# Design review: an antibody Fv against a Flavobacterium DUF2007 protein

A single aspartate is the only acidic residue in this site on the DUF2007 domain-containing protein from Flavobacterium. It lies on a strand, with hydrophobic helix residues to one side and a glycine-rich loop to the other. No experimental measurements entered this work, so every structure and binding effect is a computed prediction.

Target sequence: MGLMKVFSGDEILAIALKTKLEEAGIETLMRNNNQSAIVLGTGGSIAVEIFIDESKYGKADPIITDFKMNL

Starting Fv: VH: EVQLVESGAEVKKPGSSVKVSCKASGGKFNAYAVSWVRQAPGQGLEWMGGIYLYSGTTNYAQKFQGRVTITADRSTSTVYMELSGLRSEDTAVYYCARRPLFDGEGYGILWGRGTLVTVSS VL: QSVLTQPPSASGTPGQRVTISCSGSSSNIGSYYVYWYQQLPGTAPKLLIYRDDNRPSGVPDRFSGSKSGTSASLAISGLRSEDEADYYCATDDTSLNAGVFGGGTKLTVL

Folding the sequences together gives this model.
Amino acid sequence: MGLMKVFSGDEILAIALKTKLEEAGIETLMRNNNQSAIVLGTGGSIAVEIFIDESKYGKADPIITDFKMNL
Amino acid sequence: EVQLVESGAEVKKPGSSVKVSCKASGGKFNAYAVSWVRQAPGQGLEWMGGIYLYSGTTNYAQKFQGRVTITADRSTSTVYMELSGLRSEDTAVYYCARRPLFDGEGYGILWGRGTLVTVSS
Amino acid sequence: QSVLTQPPSASGTPGQRVTISCSGSSSNIGSYYVYWYQQLPGTAPKLLIYRDDNRPSGVPDRFSGSKSGTSASLAISGLRSEDEADYYCATDDTSLNAGVFGGGTKLTVL
């Protein structure tokens, strides 16, 4: 089972996208590259990453695309 | 091309309030966070607070807590910063700065041109 | 007074390399990405370095950022007269629950 990264950004958007993917039955893995979270700062923690099973990319891609387009 | 357009310079009396606007042309509104940063004459940059446009969540520097309010209007793509109880030491240029919330979105961190607010009696 | 300490001034001659330090703590530089901003006289700040050591498109590669522990550094090689500006480091701070800027460094090119 191979994992692929499909998102990297601030935690608030990562959680929202994770929710949409899981509502569609796609298991996600989130990786946060910071020790602590702060609500808004000068640059933020844009390093929250979401991974999915690469076999699910066909189902995930339109969901991710739609999420980004409707922001 | 995305630009941040701030409202014009203001002259205010002590004790009053000021509301500075920052309008973004272009880009997805909710894909960004906006910070407000001020700079008094001859001084450095001072972070005041910010807003996540997706959630409306705000955070304020402790120095400004209770005096600053940051709001947003999606329909006009405009973010506002209101500072109350103005004093002469609030004389400064007020910048808005916008950053993307995920990789591959927008044009990186952009700054407005700044709004001079002068507080004098 | 900022929790991020920068030298108030720096200088160099054209062609030389200068570095500008930014000293913090585990509650800021040790936990979060560092950003550097250039502010030319009379203008708004401009992003120079993001996420410790990355350059945005359009920023020359003679500008570089680095971080070690709780300190960050901006290096400018091949110094030019147009580099004369104020330089600020910025990051977030857990203890303050806020963004912070360093006090700024005025770079003079002699």

Numbering is sequential along each chain. Binder residues are marked VH or VL, and unmarked residues belong to the target.

In the starting model, that aspartate, Asp10, formed a salt bridge with VH Arg99 and a backbone hydrogen bond with VH Leu101. VH Tyr54 and VH Phe102 covered the hydrophobic patch around Leu13 and Leu71, while VL CDR3 met the loop at Thr42.

## VH Tyr52Val

VH Tyr52Val left predicted binding about the same. In CDR2, the tyrosine had hydrogen-bonded to Asp10 and lain against Ile12 and Leu40, whereas valine only grazed Val39. VL Asp92 reached Ala37, but other VL contacts with Thr42 and Gly43 disappeared. The tyrosine's interactions thus seemed dispensable. The starting design remained the current lead.

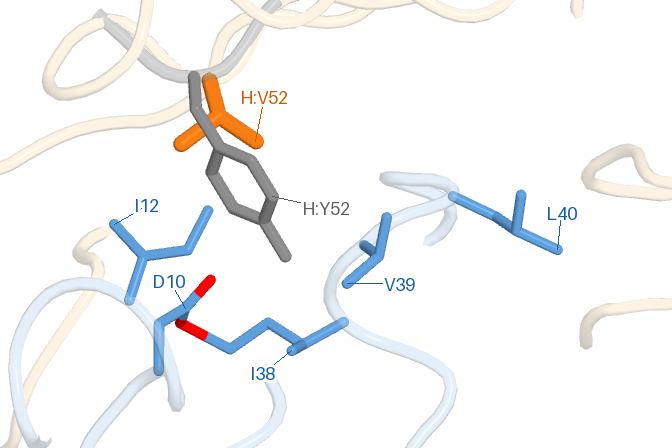
VH Tyr52Val near Asp10, Ile12 and Leu40, with the old side chain gray, the new one orange and target residues blue. The close-ups each come from a single predicted structure, whose polar contacts are dashed; the description keeps to bonds found in a majority of the models.

## VH Tyr52Val/Phe102Leu

The calculation had no real preference between VH Tyr52Val/Phe102Leu and the current lead, which stayed in place. Valine now touched Ile12 and Thr42. In CDR3, leucine kept the phenylalanine's contacts with Phe7, Leu13 and Leu71 but lost Lys68, suggesting that this patch could accept an aliphatic side chain in place of a ring.

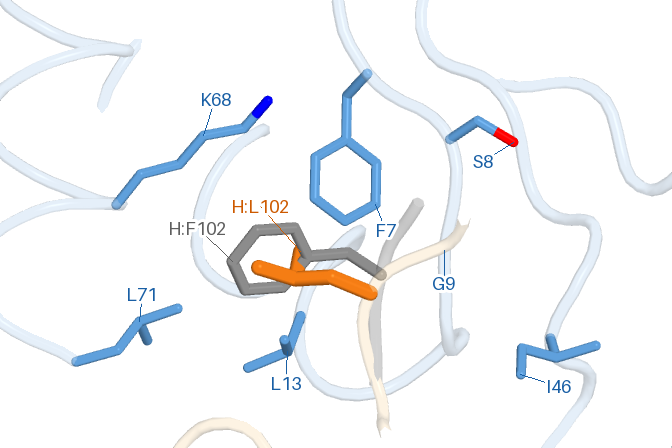
VH Phe102Leu beside Phe7, Leu13, Lys68 and Leu71.

## VH Phe102Leu/Asp103His

VH Phe102Leu/Asp103His was favored by the calculation and became the current lead. Leucine retained Phe7, Leu13 and Lys68, though not Leu71. Histidine preserved the backbone pairing with Ser8 and gave up the aspartate's other hydrogen bond to it, while adding contact with Gly9 and Ala47 and a hydrogen bond to Asp10. Replacing a negative charge near Asp10 with a possible donor was a plausible benefit, but neither change was tested alone.

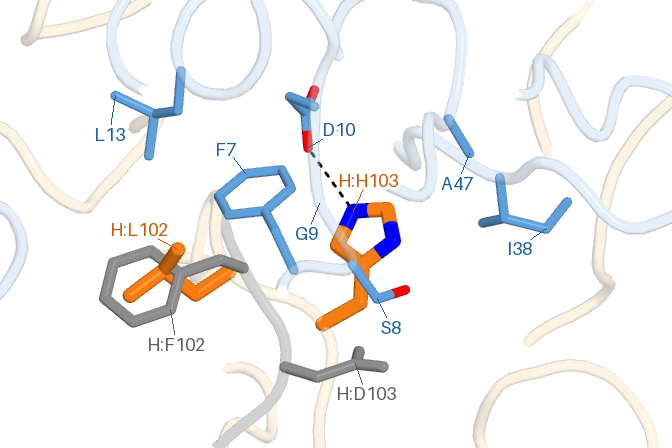
VH Phe102Leu/Asp103His with Phe7, Ser8, Asp10, Leu13 and Ala47.

## VH Tyr52Leu/Leu101Trp

By the model, VH Tyr52Leu/Leu101Trp was far less likely to bind, and it yielded no reliable complex. In the current lead, VH Tyr52 hydrogen-bonded to Thr42 and Ser45, which leucine's side chain cannot do. VH Leu101 fitted against Asp10 and Leu13, where tryptophan may have been too large. The two effects could not be separated.

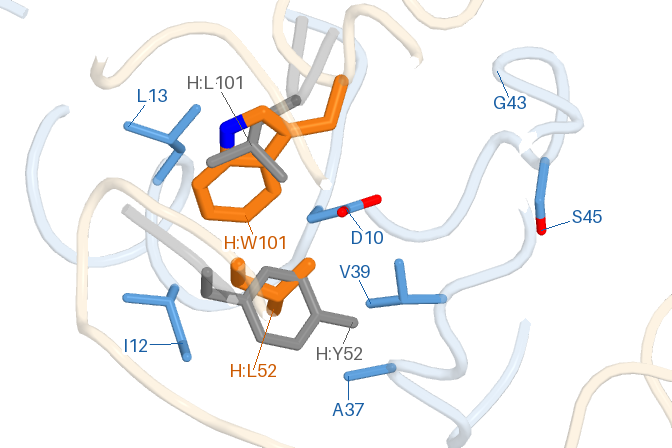
VH Tyr52Leu/Leu101Trp near Asp10, Ile12, Leu13 and Ser45.

## VH Phe29Asp/VL Ala90Leu

The calculation strongly disfavored VH Phe29Asp/VL Ala90Leu and could not place the variant with confidence. VH Phe29 had only brushed Leu71, and VL Ala90 had no consistent target contact, so lost contacts explained little. Both positions usually face into an antibody, where a new charge or extra bulk could disturb the binding loops.

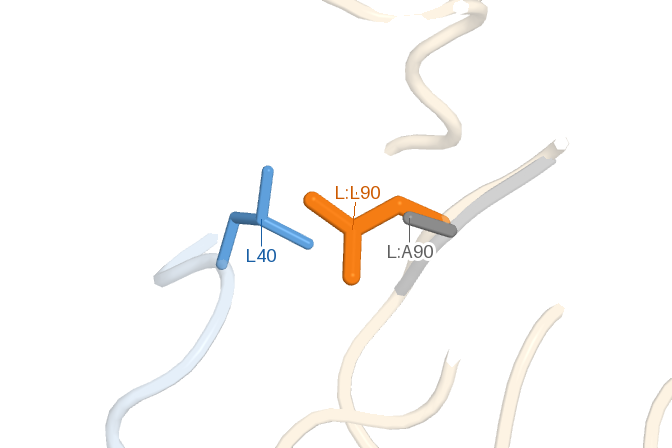
VL Ala90Leu near Leu40, with the variant laid onto the earlier design's pose.

## VH Tyr52Val with VH Phe102Leu/Asp103His

On this background, VH Tyr52Val was more likely to bind, by the model, and was carried forward. Valine stayed against Thr42 without the tyrosine's hydrogen bonds to Thr42 and Ser45. VH Ser35 gained a hydrogen bond to the Leu40 backbone, VH Arg99 reached Ile38 and VH Leu102 regained Leu71, although VH Lys28 lost its bond to the Met69 backbone. The smaller side chain may have let the target loop settle closer. Since the same change had been neutral earlier, its value apparently depended on the altered VH CDR3.

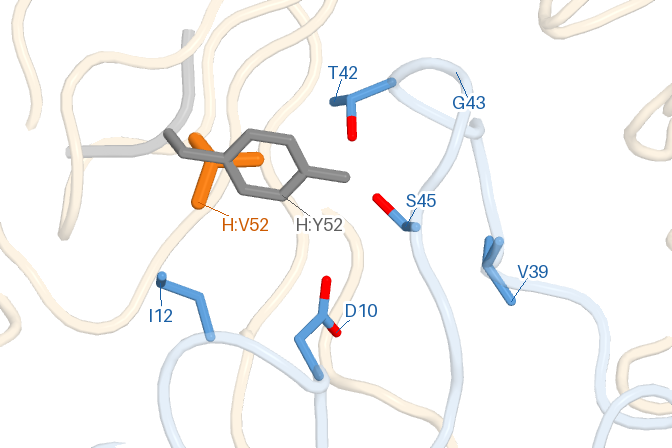
VH Tyr52Val beside Val39, Thr42 and Ser45.

## VH Ala31Phe/Val52Asp

VH Ala31Phe/Val52Asp was heavily disfavored by the calculation, with no dependable binding arrangement. The CDR1 alanine had rested against Leu71, and the valine against Thr42. A phenyl ring may have crowded the first spot, or a carboxylate may have been costly to bury in the second.

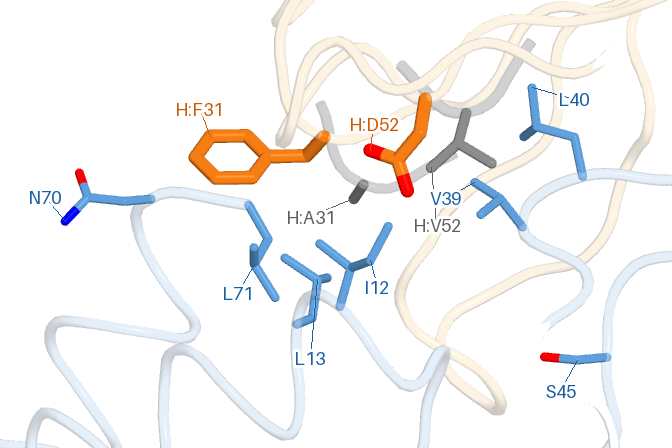
VH Ala31Phe/Val52Asp near Ile12, Leu40, Ser45 and Leu71.

## VH Leu101Phe

VH Leu101Phe alone made binding much less likely in the model, which found no convincing complex. Leucine had touched Asp10 and Leu13 while its backbone paired with that of Asp10. Phenylalanine is also hydrophobic and has the same backbone groups, so the likely problem was fitting a larger, flat side chain into this space.

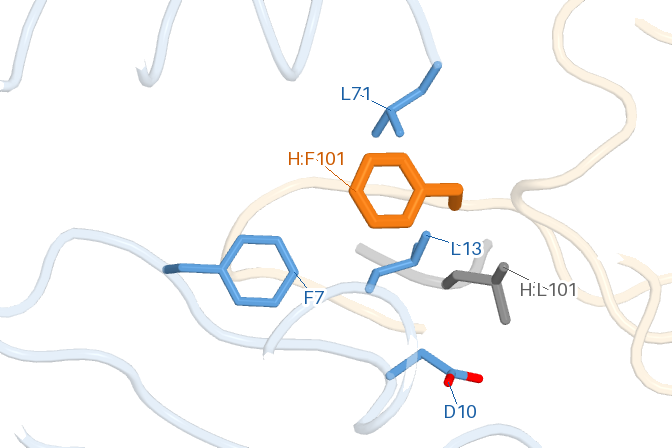
VH Leu101Phe among Phe7, Asp10, Leu13 and Leu71.

## VH Arg99Leu

The calculation came down firmly against VH Arg99Leu, leaving the binding geometry unresolved. Arginine had supplied the salt bridge to Asp10, contact with Ile38 and a hydrogen bond to the Val39 backbone. Leucine has neither the charge nor the side-chain donors for this role. As an isolated change, it pointed to the arginine as an anchor linking strand and loop.

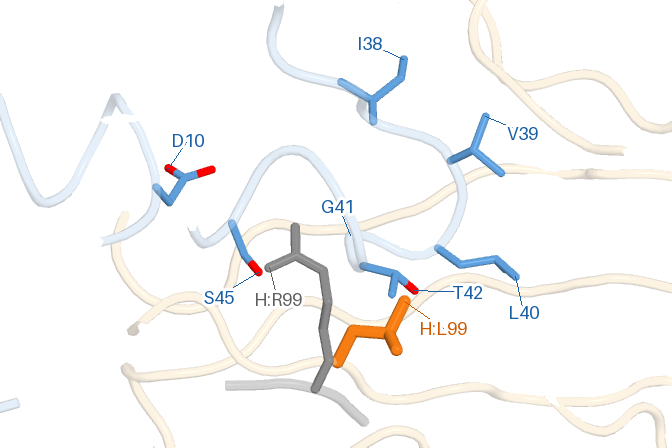
VH Arg99Leu near Asp10, Ile38 and Val39.

## VH Leu101Arg/VL Ser31Tyr

VH Leu101Arg/VL Ser31Tyr was also far less likely to bind, by the model, and had no trustworthy placement. Arginine might have complemented Asp10, but it put a long, charged side chain where leucine had met Leu13. In VL CDR1, serine had only skimmed Asn34, Gln35 and Ser36, and tyrosine added bulk. Either could have been responsible, though every replacement of VH Leu101 had now accompanied a large predicted loss.

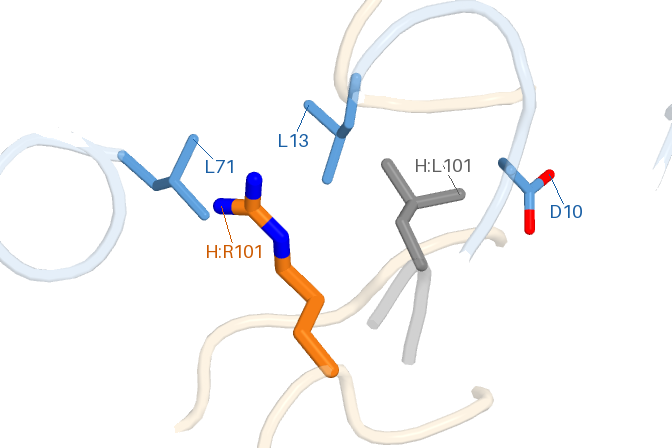
VH Leu101Arg near Asp10, Leu13 and Leu71, with the variant laid onto the earlier design's pose.

## VH Arg99Trp/Pro100Leu

VH Arg99Trp/Pro100Leu was strongly disfavored by the calculation. Tryptophan lay against Leu40 but replaced neither the salt bridge nor the bond to Val39, and leucine lost the proline's slight contact with Asp10. Contacts with Thr42, Lys68 and Met69 fell away elsewhere. The result was consistent with a need for arginine, although removing proline may also have loosened CDR3.

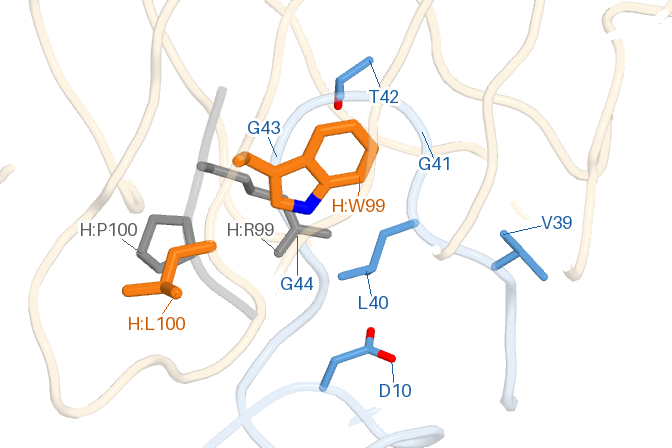
VH Arg99Trp/Pro100Leu beside Asp10, Val39 and Leu40.

## VL Tyr32Leu/Gly99Asn

By the model, VL Tyr32Leu/Gly99Asn was more likely to bind, and it became the current lead. Leucine kept the tyrosine's contact with Ala37. The CDR3 glycine had made no lasting contact, whereas asparagine lay against Leu40 and hydrogen-bonded to its backbone. An amide suits a loop with exposed peptide groups, making this the more evident explanation, but the changes were only tested together.

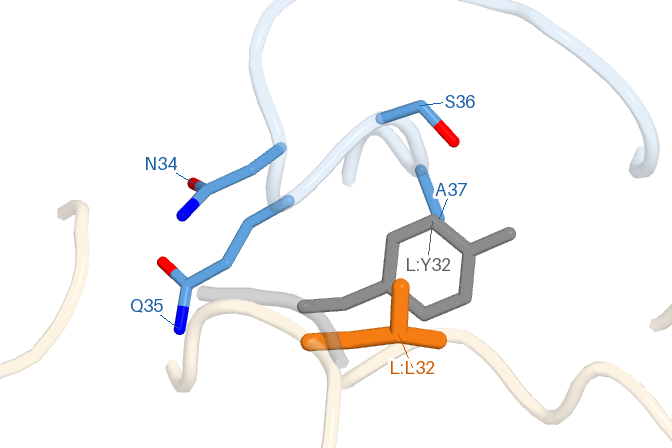
VL Tyr32Leu beside Asn34, Gln35, Ser36 and Ala37.

## VH Lys28Tyr/Ser55Lys

The calculation disfavored VH Lys28Tyr/Ser55Lys by a wide margin. VH Lys28 had touched Met69 and Leu71 and had regained its bond to the Met69 backbone, while tyrosine merely grazed Leu71. At VH position 55, serine's faint contact with Ile12 gave way to lysine's faint contacts with Asp10 and Ser45. The binder shifted, gaining VH CDR1 contacts but pulling VH Tyr54 off Leu13 and Leu71. Disrupted coverage of that patch may explain the loss, whichever change caused it.

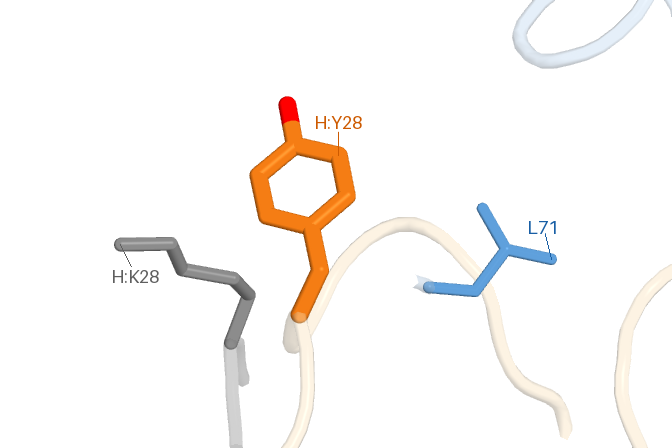
VH Lys28Tyr near Leu71, with the old binder laid onto the new pose.

## VH Ala97Leu/VL Asn97His

VH Ala97Leu/VL Asn97His was much less likely to bind, according to the model. The alanine had lightly touched Leu40 and the asparagine had hydrogen-bonded to the Gly44 backbone, but neither replacement held a contact. The binder moved, and VH Val52 and VH Asn59 lost Thr42. New contacts with Leu40, Gly43 and Ser45 apparently did not compensate. Either larger side chain may have upset the fit around the loop.

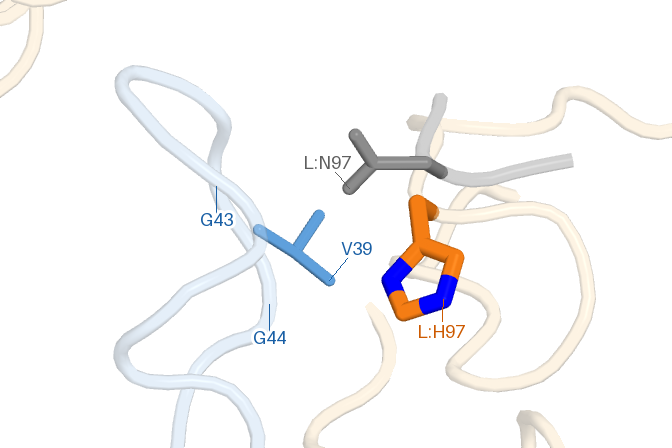
VL Asn97His near Val39, Gly43 and Gly44.

## VH Tyr54Phe/Ser55Val

VH Tyr54Phe/Ser55Val was sharply disfavored by the calculation. Phenylalanine kept Ile12, Leu13 and Leu71 and added Ala16, while valine met Ile12 more fully than serine had. These contacts did not explain the outcome. The missing hydroxyls or a branched residue in the CDR2 turn may have mattered.

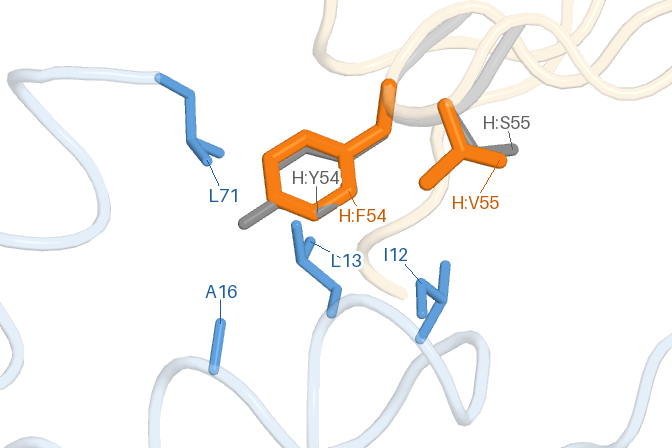
VH Tyr54Phe/Ser55Val against Ile12, Leu13, Ala16 and Leu71.

## The final design and what the target wants

The best design combined VH Tyr52Val/Phe102Leu/Asp103His with VL Tyr32Leu/Gly99Asn. The calculation favored it greatly over the start, with moderate confidence in the interface.

Final Fv: VH: EVQLVESGAEVKKPGSSVKVSCKASGGKFNAYAVSWVRQAPGQGLEWMGGIVLYSGTTNYAQKFQGRVTITADRSTSTVYMELSGLRSEDTAVYYCARRPLLHGEGYGILWGRGTLVTVSS VL: QSVLTQPPSASGTPGQRVTISCSGSSSNIGSLYVYWYQQLPGTAPKLLIYRDDNRPSGVPDRFSGSKSGTSASLAISGLRSEDEADYYCATDDTSLNANVFGGGTKLTVL

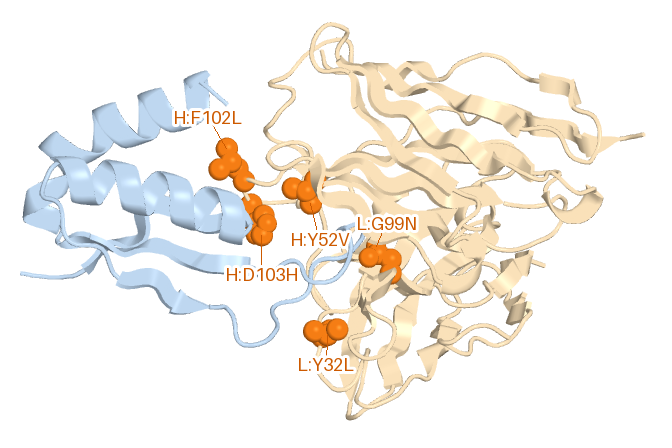
The whole final complex, with the target pale blue, the binder pale orange and side chains that differ from the start as orange spheres.

The predictions favor an interface centered on Asp10, with arginine at VH 99 for the salt bridge and leucine at VH 101 beside Leu13. These two positions had the clearest evidence, since a single change at either caused a large predicted loss. Next to them, the favored pair was leucine at VH 102, covering Phe7, Leu13 and Leu71, and histidine at VH 103, bonding to Ser8 and Asp10.

Along the glycine-rich loop, the predictions favor a compact valine at VH 52, given that CDR3, and small polar side chains that bond to the target backbone. VH Ser35 and VL Asn99 did this at Leu40, VH Asn59 at Thr42 and VL Asn97 at Gly44. At the helical patch, they support keeping VH Lys28, VH Ala31, VH Tyr54 and VH Ser55, though that evidence came from paired changes.

The calculations argue against hydrophobic replacements for VH Arg99 and larger side chains at VH 101. Less certainly, they caution against a negative charge at VH 52 and added bulk at small, inward-facing positions. Extra hydrophobic contact did not by itself ensure better predicted binding.